Side-chain preferences of a minibinder against a Thermococcus transcriptional regulator

A phenylalanine, touched by both helices of the starting minibinder, marks the binding site on this GbsR/MarR family transcriptional regulator from Thermococcus. Beside it runs a leucine-rich helical surface bordered by acidic side chains. All structures and effects on binding described here are computed, and none has been measured.

Target sequence: MTTGAEETFVSSIERLMVRWGYTHSEGRVYGALLISPRALTIGEIVRITELSRSTVSSALAHLIRAYVITVYVNGRKKMFSAVPGLLELFLKQPKDILKHEVKPALESLEELGVEGPVLEDLKSLECLLEALPSLESRFKCPSPEGGNFK

Starting binder sequence: MSSSDSSSDLKAIVRLMDKFIRNFAKHLRKYRRRHSGGSRPIRRLIRRLVRLLRQFMDQVEFFVDFFDS

Here is the predicted structure of the unmutated complex.
Amino acid sequence: MTTGAEETFVSSIERLMVRWGYTHSEGRVYGALLISPRALTIGEIVRITELSRSTVSSALAHLIRAYVITVYVNGRKKMFSAVPGLLELFLKQPKDILKHEVKPALESLEELGVEGPVLEDLKSLECLLEALPSLESRFKCPSPEGGNFK
Amino acid sequence: MSSSDSSSDLKAIVRLMDKFIRNFAKHLRKYRRRHSGGSRPIRRLIRRLVRLLRQFMDQVEFFVDFFDS
């Protein structure tokens, strides 16, 4: 059972997750895990989301494969939680940009023999994106114009 | 660690990405003047990268508003 404020939160997470390419059901399952103060069993998730057990099971499987949630065993029950948290999930976008756009672009520029400010800008972006998953909040790589990350 | 620290970090990241986009646009225009023609694959790659970065920056705004609400 969820309150009005809890349902508003879950719906907001659902909309955010759909923007990131997940299904509505996956968003609702993830939202339920985020709002819970503890890890949940599949039965508890079914009750909270009011989705079918098969729908919840499928959503959990995809969320685990995407590294959005974790599972562990407590006694004979599987327990699910939203760990890593919402910030880490949000940071998957720039991680994908780094892997699939920035790194190949750098390789292409090197093959073409491109040097100078364009290449230096991409190297700075690479450094920025590599540091994003860290929650230490400090980048050690300078920007091309002498700024730093805070 | 609080959610306000995470929000501040995300805003700083957006500022650095915006700075990158401005600098990159300037340097690319300079490069194109010196290497006119034959740069289409580089331009397409760069246009896609800038689009994806702007999309992420827009999502940061939604995400920060979510934390602050």

Each step edits the running best, initially the starting binder, and is judged against it. Edited residues always belong to the binder.

1. Isoleucine 13 to leucine, leucine 52 to phenylalanine and phenylalanine 56 to serine alter residues resting, respectively, on target Leu132 and Phe139, on Ile97 and Glu101, and on Phe90, Gln93 and Pro94. The variant is predicted to bind far worse. It cannot be placed reliably, so crowding at 52 and lost packing at 56 are only possibilities.

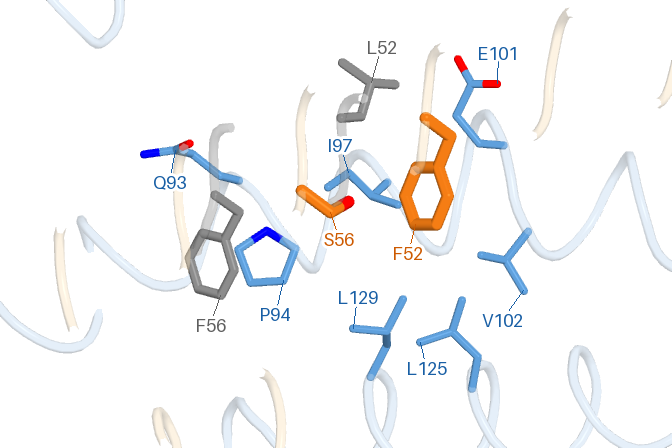
Leucine 52 to phenylalanine and phenylalanine 56 to serine are overlaid on the earlier pose near target Gln93, Ile97 and Glu101, with old side chains gray, new ones orange and target residues blue. These views use one predicted model apiece and draw its polar contacts as dashes; the text goes by what most predictions agree on, which may be fewer bonds.

2. The edits are leucine 16 to lysine, lysine 26 to alanine and leucine 53 to asparagine. Binder Leu16 touches target Leu128 and Phe149, Lys26 has no regular partner, and Leu53 meets target Ile97 and Leu125. Predicted affinity decreases sharply, and no dependable complex emerges. A polar amide at 53 may suit its nonpolar surroundings poorly.

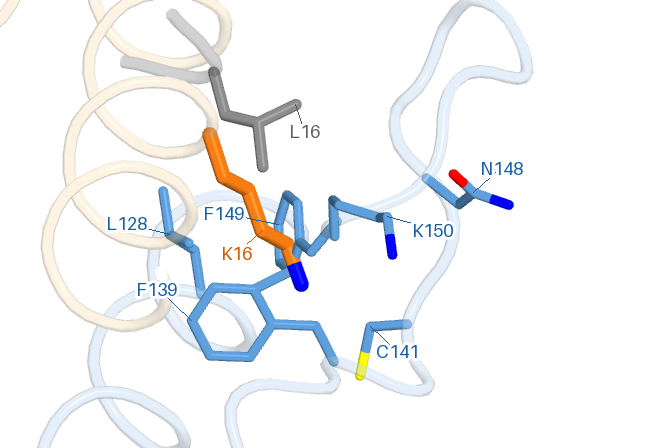
Leucine 16 to lysine is overlaid on the earlier pose near target Leu128 and Phe149.

3. Histidine 27 to glutamine accompanies phenylalanine 66 to leucine. The histidine touches target Pro117 and hydrogen-bonds to Asp121, while the phenylalanine meets target Phe9 and Ser12. The pair is predicted to weaken binding. In a shifted pose, the glutamine retains only Pro117 and the leucine has no lasting contact; either loss could contribute.

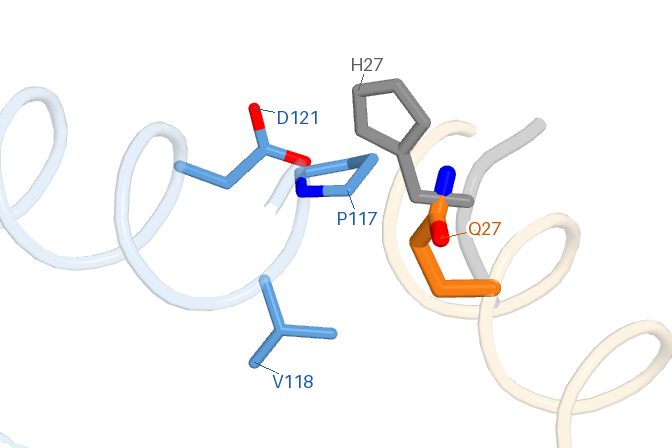
Histidine 27 to glutamine appears beside target Pro117, Val118 and Asp121.

4. Leucine 49 to tryptophan changes a residue lying against target Val102 and Leu125, and phenylalanine 66 to methionine changes the partner of target Phe9 and Ser12. A large predicted loss follows. The binder's placement is uncertain, but an indole may be too bulky for the leucine's space.

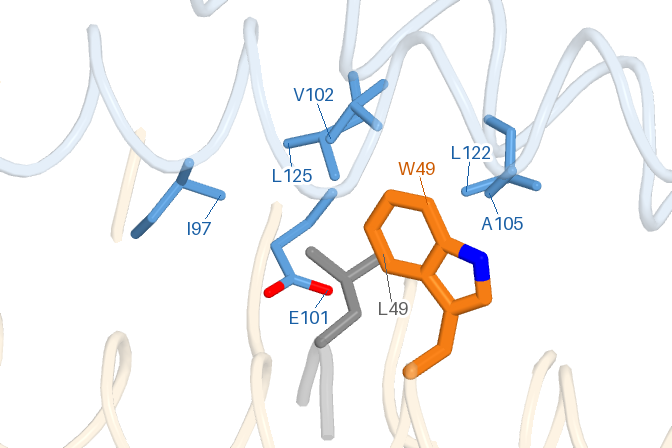
Leucine 49 to tryptophan is overlaid on the earlier pose near target Val102 and Leu125.

5. Asparagine 23 to arginine replaces a hydrogen-bond partner of target Glu145, while aspartate 58 to asparagine replaces a residue without regular contacts. This design is predicted to bind better and becomes the running best. The pose shifts: binder Arg23 forms a salt bridge with target Asp121 and touches Pro144, while binder Lys19 pairs with target Glu145. The new asparagine only grazes target Arg19, so charge pairing along the acidic border seems the likelier cause.

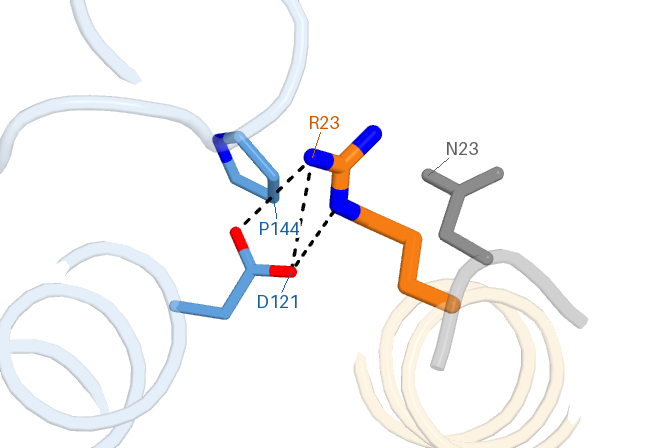
Asparagine 23 to arginine appears near target Asp121 and Pro144, with the old binder overlaid on the new pose.

6. Alanine 12 to arginine comes with phenylalanine 56 to glutamine. The alanine brushes target Leu135, and the ring covers target Phe90, Gln93, Pro94 and Leu132. The combination is predicted to be severely damaging. The arginine just reaches target Phe139 and Lys150, while the glutamine keeps the ring's partners except Leu132. Reduced nonpolar burial may be costly in this sequence context.

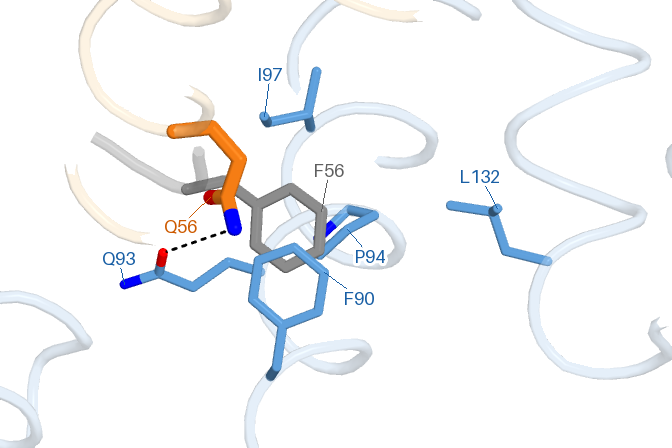
Phenylalanine 56 to glutamine is shown with target Phe90, Gln93, Pro94 and Leu132.

7. This step combines glutamine 55 to phenylalanine, glutamine 59 to leucine and phenylalanine 63 to methionine. Binder Gln55 lacks a regular partner, Gln59 hydrogen-bonds to target Trp20 and Gln93, and binder Phe63 touches target Ile13, Leu16, Leu86 and Phe90. Predicted affinity decreases greatly, leaving no trustworthy pose. Leucine's inability to make the hydrogen bonds at 59 is a plausible cause.

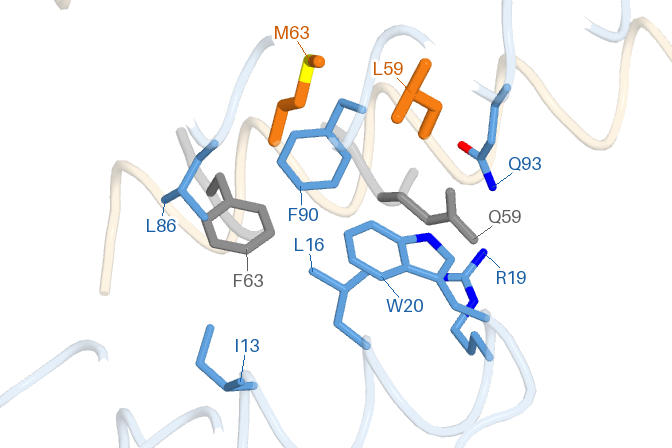
Glutamine 59 to leucine and phenylalanine 63 to methionine are overlaid on the earlier pose near target Trp20, Phe90 and Gln93.

8. Alanine 12 to tryptophan, leucine 49 to tyrosine and phenylalanine 63 to glutamine affect, respectively, a light contact with target Leu135, packing against Leu125, and the cluster around Leu86 and Phe90. The result is predicted to bind much worse and cannot be positioned with confidence. Added bulk at 12 or 49, or polarity at 63, could be responsible.

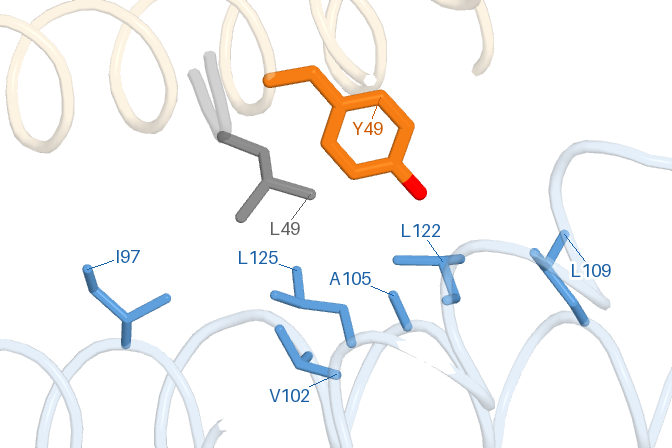
Leucine 49 to tyrosine is overlaid on the earlier pose near target Val102, Leu122 and Leu125.

9. Leucine 45 to isoleucine, beside target Ala105, joins phenylalanine 56 to methionine and phenylalanine 63 to methionine, both against target Phe90. Predicted affinity increases, and all three edits are carried forward. With the binder repositioned, the isoleucine keeps Ala105, binder Met56 meets target Gln93, Pro94 and Ile97, and binder Met63 meets target Leu86, Leu87 and Phe90. Flexible nonpolar chains may let the helix settle more closely. Methionine 63 now looks an unlikely sole cause of the loss in step 7.

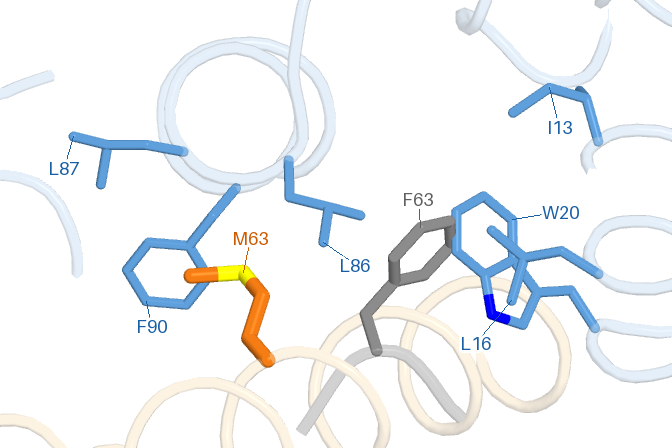
Phenylalanine 63 to methionine is shown with target Leu86, Leu87 and Phe90.

10. Alanine 12 to arginine and methionine 17 to tyrosine alter residues now lacking regular contacts; methionine 56 to glutamine alters the partner of target Gln93, Pro94 and Ile97. The set is predicted to be advantageous and becomes the running best. The glutamine keeps those neighbours and hydrogen-bonds to Gln93, while the arginine rests on target Phe139 and hydrogen-bonds to the Lys150 backbone. The tyrosine skims target Pro94, Leu128, Leu129 and Leu132. Binder Arg12 and Gln56 also appear in step 6, so their value seems to depend on context, perhaps the altered pose or the tyrosine's bulk.

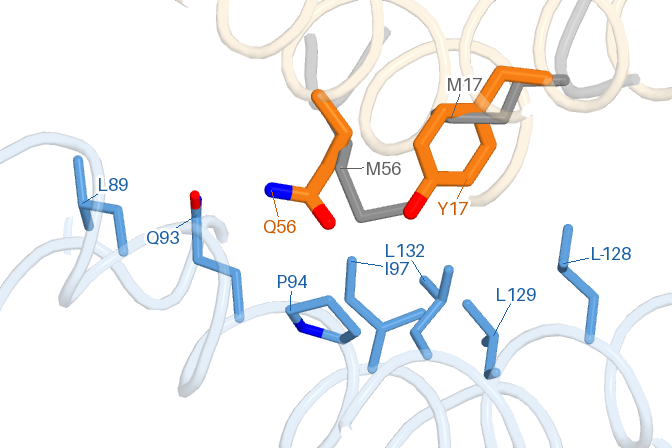
Methionine 56 to glutamine and methionine 17 to tyrosine appear with target Gln93, Pro94, Ile97 and Leu132.

11. The edits are serine 6 to leucine, leucine 16 to lysine and glutamine 55 to phenylalanine. Binder Ser6 has no regular partner, Leu16 touches target Leu128 and Phe149, and binder Gln55 meets target Tyr22 and hydrogen-bonds to the Gly21 backbone. The edits are predicted to be tolerated, with binding essentially unchanged, and the running best stands. New packing of binder Leu6 on target Phe139 and binder Phe55 on target Ala66 may offset the lost hydrogen bond and Phe149 contact. Tolerance of lysine here points toward position 53 in step 2.

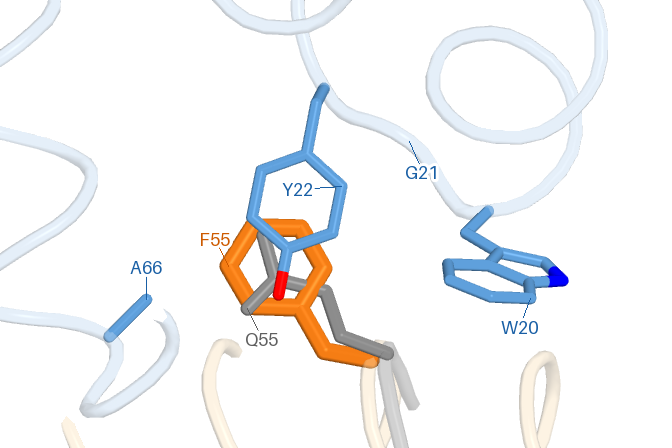
Glutamine 55 to phenylalanine is shown beside target Gly21, Tyr22 and Ala66.

12. Arginine 12 to asparagine, leucine 52 to isoleucine and arginine 54 to tyrosine come together. The first position engages target Phe139 and Lys150, the second Ala66, Tyr67, Ile97 and Glu101, and the third grazes Trp20. The predicted loss is large. The binder shifts, positions 12 and 54 disengage, and the isoleucine keeps only Ile97 and Glu101, suggesting that reach and branching both matter.

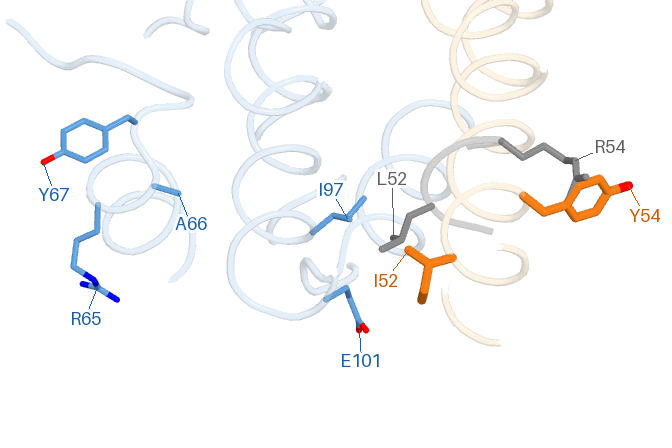
Leucine 52 to isoleucine and arginine 54 to tyrosine appear with target Ala66, Tyr67, Ile97 and Glu101.

13. Aspartate 9 to isoleucine and isoleucine 46 to leucine alter residues that brush target Leu135 and Val118, respectively. The variant is predicted to bind worse. Both new side chains pack more fully, which does not explain the result, although elsewhere binder Leu10 leaves target Phe90 and binder Leu52 leaves target Ala66.

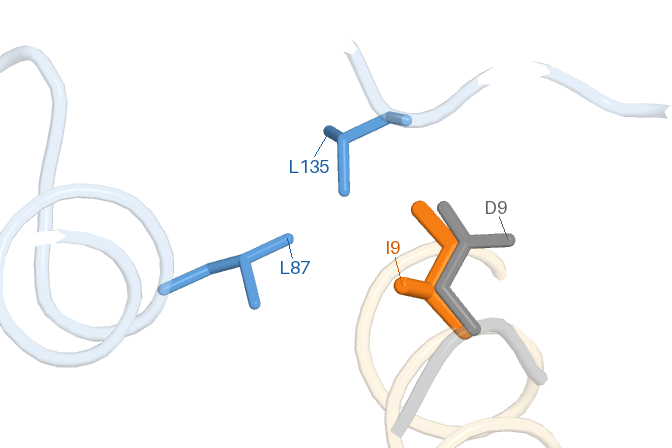
Aspartate 9 to isoleucine appears near target Leu87 and Leu135, with the old binder overlaid on the new pose.

14. Methionine 1 to proline, at the free terminus, joins isoleucine 42 to phenylalanine and glutamine 59 to glutamate. The isoleucine touches target Leu109 and Val114; the glutamine hydrogen-bonds to target Tyr22 and Gln93. These edits are predicted to weaken binding greatly. The ring keeps the isoleucine's partners, but the glutamate switches to a salt bridge with target Arg19 and a hydrogen bond to Trp20. That exchange, or bulk at 42, may drive the accompanying shift in pose.

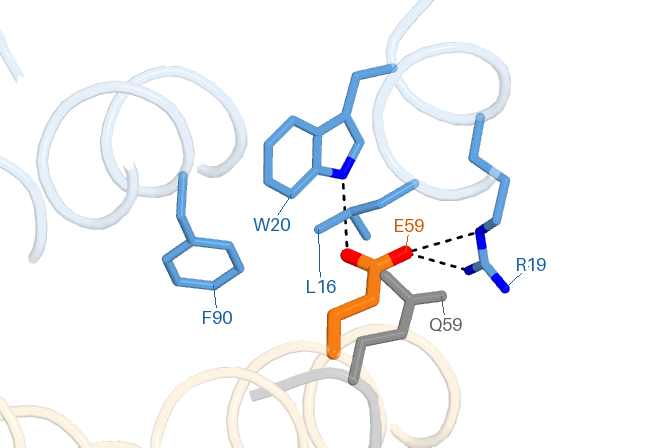
Glutamine 59 to glutamate appears near target Leu16, Arg19 and Trp20, with the old binder overlaid on the new pose.

15. This step makes tyrosine 17 to isoleucine, phenylalanine 24 to tyrosine and asparagine 58 to serine. The original residues respectively skim the patch around target Leu129, rest on Asp121, Leu122 and Leu125, and hydrogen-bond to the Trp20 backbone. Predicted affinity decreases steeply. Without a reliable pose, an unfavourably buried hydroxyl at 24 is only one candidate cause.

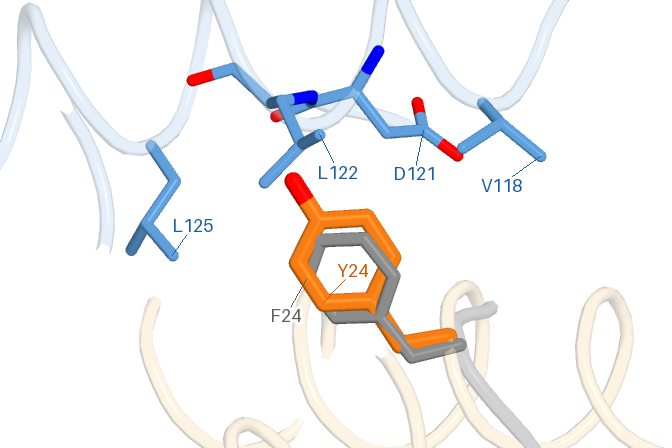
Phenylalanine 24 to tyrosine is overlaid on the earlier pose near target Asp121, Leu122 and Leu125.

16. Lysine 19 to arginine accompanies glycine 38 to isoleucine. The lysine touches target Pro144 and forms a salt bridge with Glu145; the glycine has no regular partner. The pair is predicted to be damaging. Although the isoleucine reaches target Leu112, the arginine merely grazes target Glu145 and Phe149, suggesting that the salt bridge depends on geometry as well as charge.

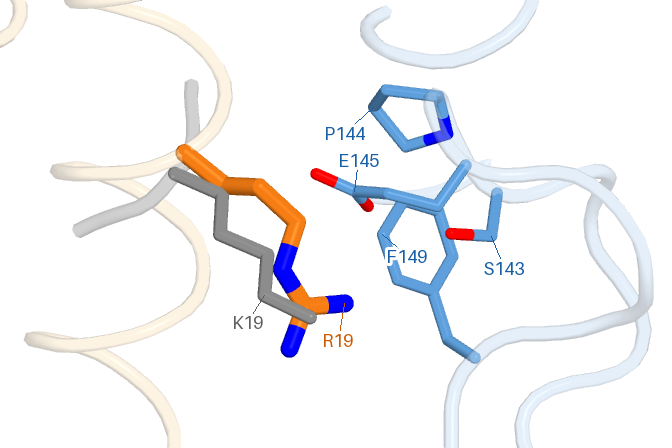
Lysine 19 to arginine is shown with target Pro144, Glu145 and Phe149.

17. Aspartate 9 to alanine and arginine 54 to glutamate alter light contacts with target Leu135 and Trp20, while isoleucine 42 to aspartate alters packing against target Leu109 and Val114. A large predicted loss results. The binder moves, positions 9 and 54 lose contact, and the new aspartate only brushes target Leu112. A carboxylate probably suits this nonpolar patch badly.

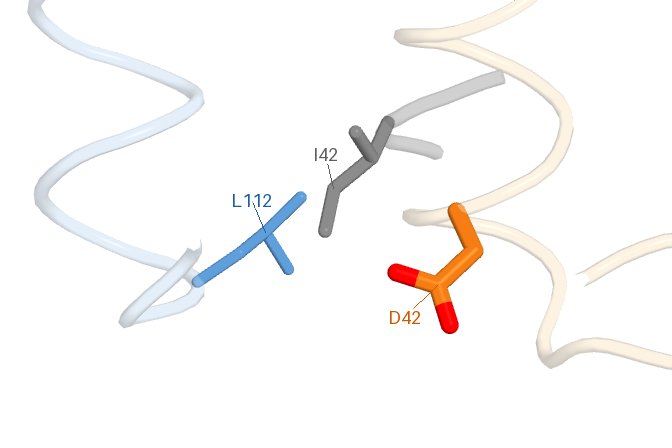
Isoleucine 42 to aspartate appears near target Leu112, with the old binder overlaid on the new pose.

18. Phenylalanine 20 to tyrosine is paired with arginine 23 to leucine. The ring lies against target Ser124, Leu125, Leu128 and Pro144, and the arginine bonds to target Asp121 and the Pro144 backbone. This design is predicted to bind worse. The tyrosine gains hydrogen bonding to Ser124, but the leucine scarcely reaches Asp121, so the lost salt bridge may outweigh that gain.

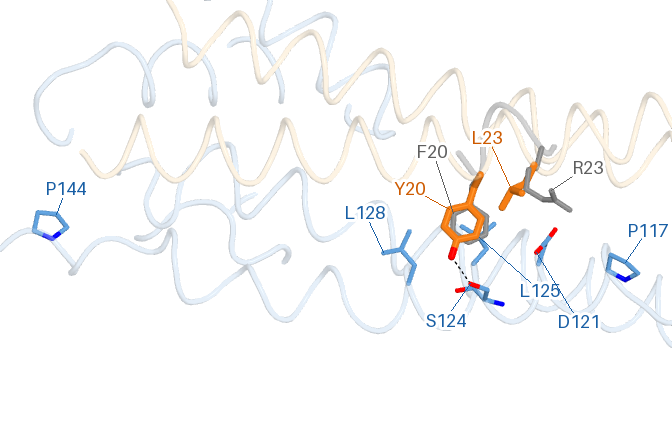
Phenylalanine 20 to tyrosine and arginine 23 to leucine appear with target Asp121, Ser124 and Pro144.

19. The edits are phenylalanine 20 to leucine, leucine 49 to asparagine and phenylalanine 62 to isoleucine. The first position covers the patch around target Leu125, the second lightly touches Val102 and its neighbours, and the third meets target Leu16, Trp20 and Leu86. Predicted affinity decreases greatly. Binder Leu20 retains only target Leu125, Asn49 sits loosely among nonpolar residues, and binder Ile62 turns to target Arg19. The smaller side chains probably cannot replace the rings' coverage.

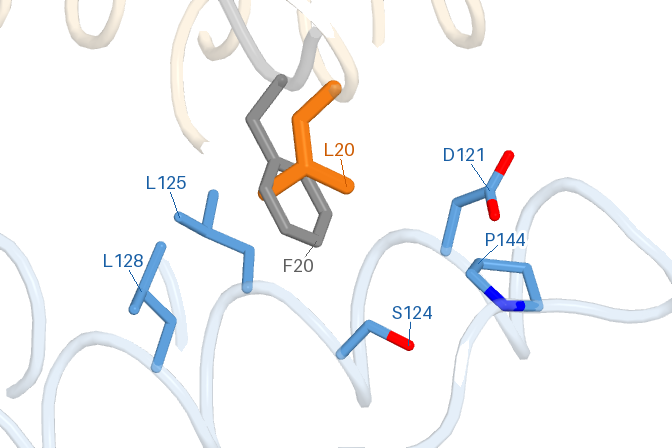
Phenylalanine 20 to leucine is shown with target Ser124, Leu125, Leu128 and Pro144.

The best design overall arises in step 10 and accumulates steps 5, 9 and 10. It differs from the start by Arg12, Tyr17, Arg23, Ile45, Gln56, Asn58 and Met63, and is predicted to bind far better, with a confidently modelled interface.

Final binder sequence: MSSSDSSSDLKRIVRLYDKFIRRFAKHLRKYRRRHSGGSRPIRRIIRRLVRLLRQQMNQVEFMVDFFDS

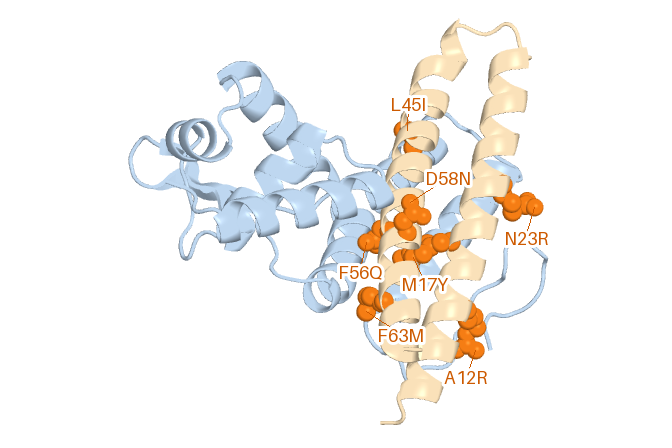
The final complex shows the target in pale blue and the binder in pale orange, with side chains that differ from the start as orange spheres.

The predictions favor a nonpolar core edged by well-placed polar groups, although no edit is tested alone. On the binder's first helix, they favor Leu10 and Ile13 against target Phe90, and phenylalanines at 20 and 24 around target Leu125. At the border, binder Arg23 and His27 engage target Asp121, binder Lys19 pairs with target Glu145, and binder Arg12 reaches target Phe139 and Lys150.

On the second helix, they favor medium-sized aliphatic residues at 42, 45, 49, 52 and 53, phenylalanine at 62 against target Trp20, and methionine at 63 against target Leu86 and Phe90. Neutral amides at 55, 56, 58 and 59 supply hydrogen bonds around target Trp20 and Gln93, although 55 appears replaceable and glutamine at 56 depends on context. The predictions argue against large rings at binder position 49, polar residues at 42, 49 or 53, smaller side chains at 20 and 62, leucine or glutamate at 59, and edits that break the salt bridges at 19 and 23.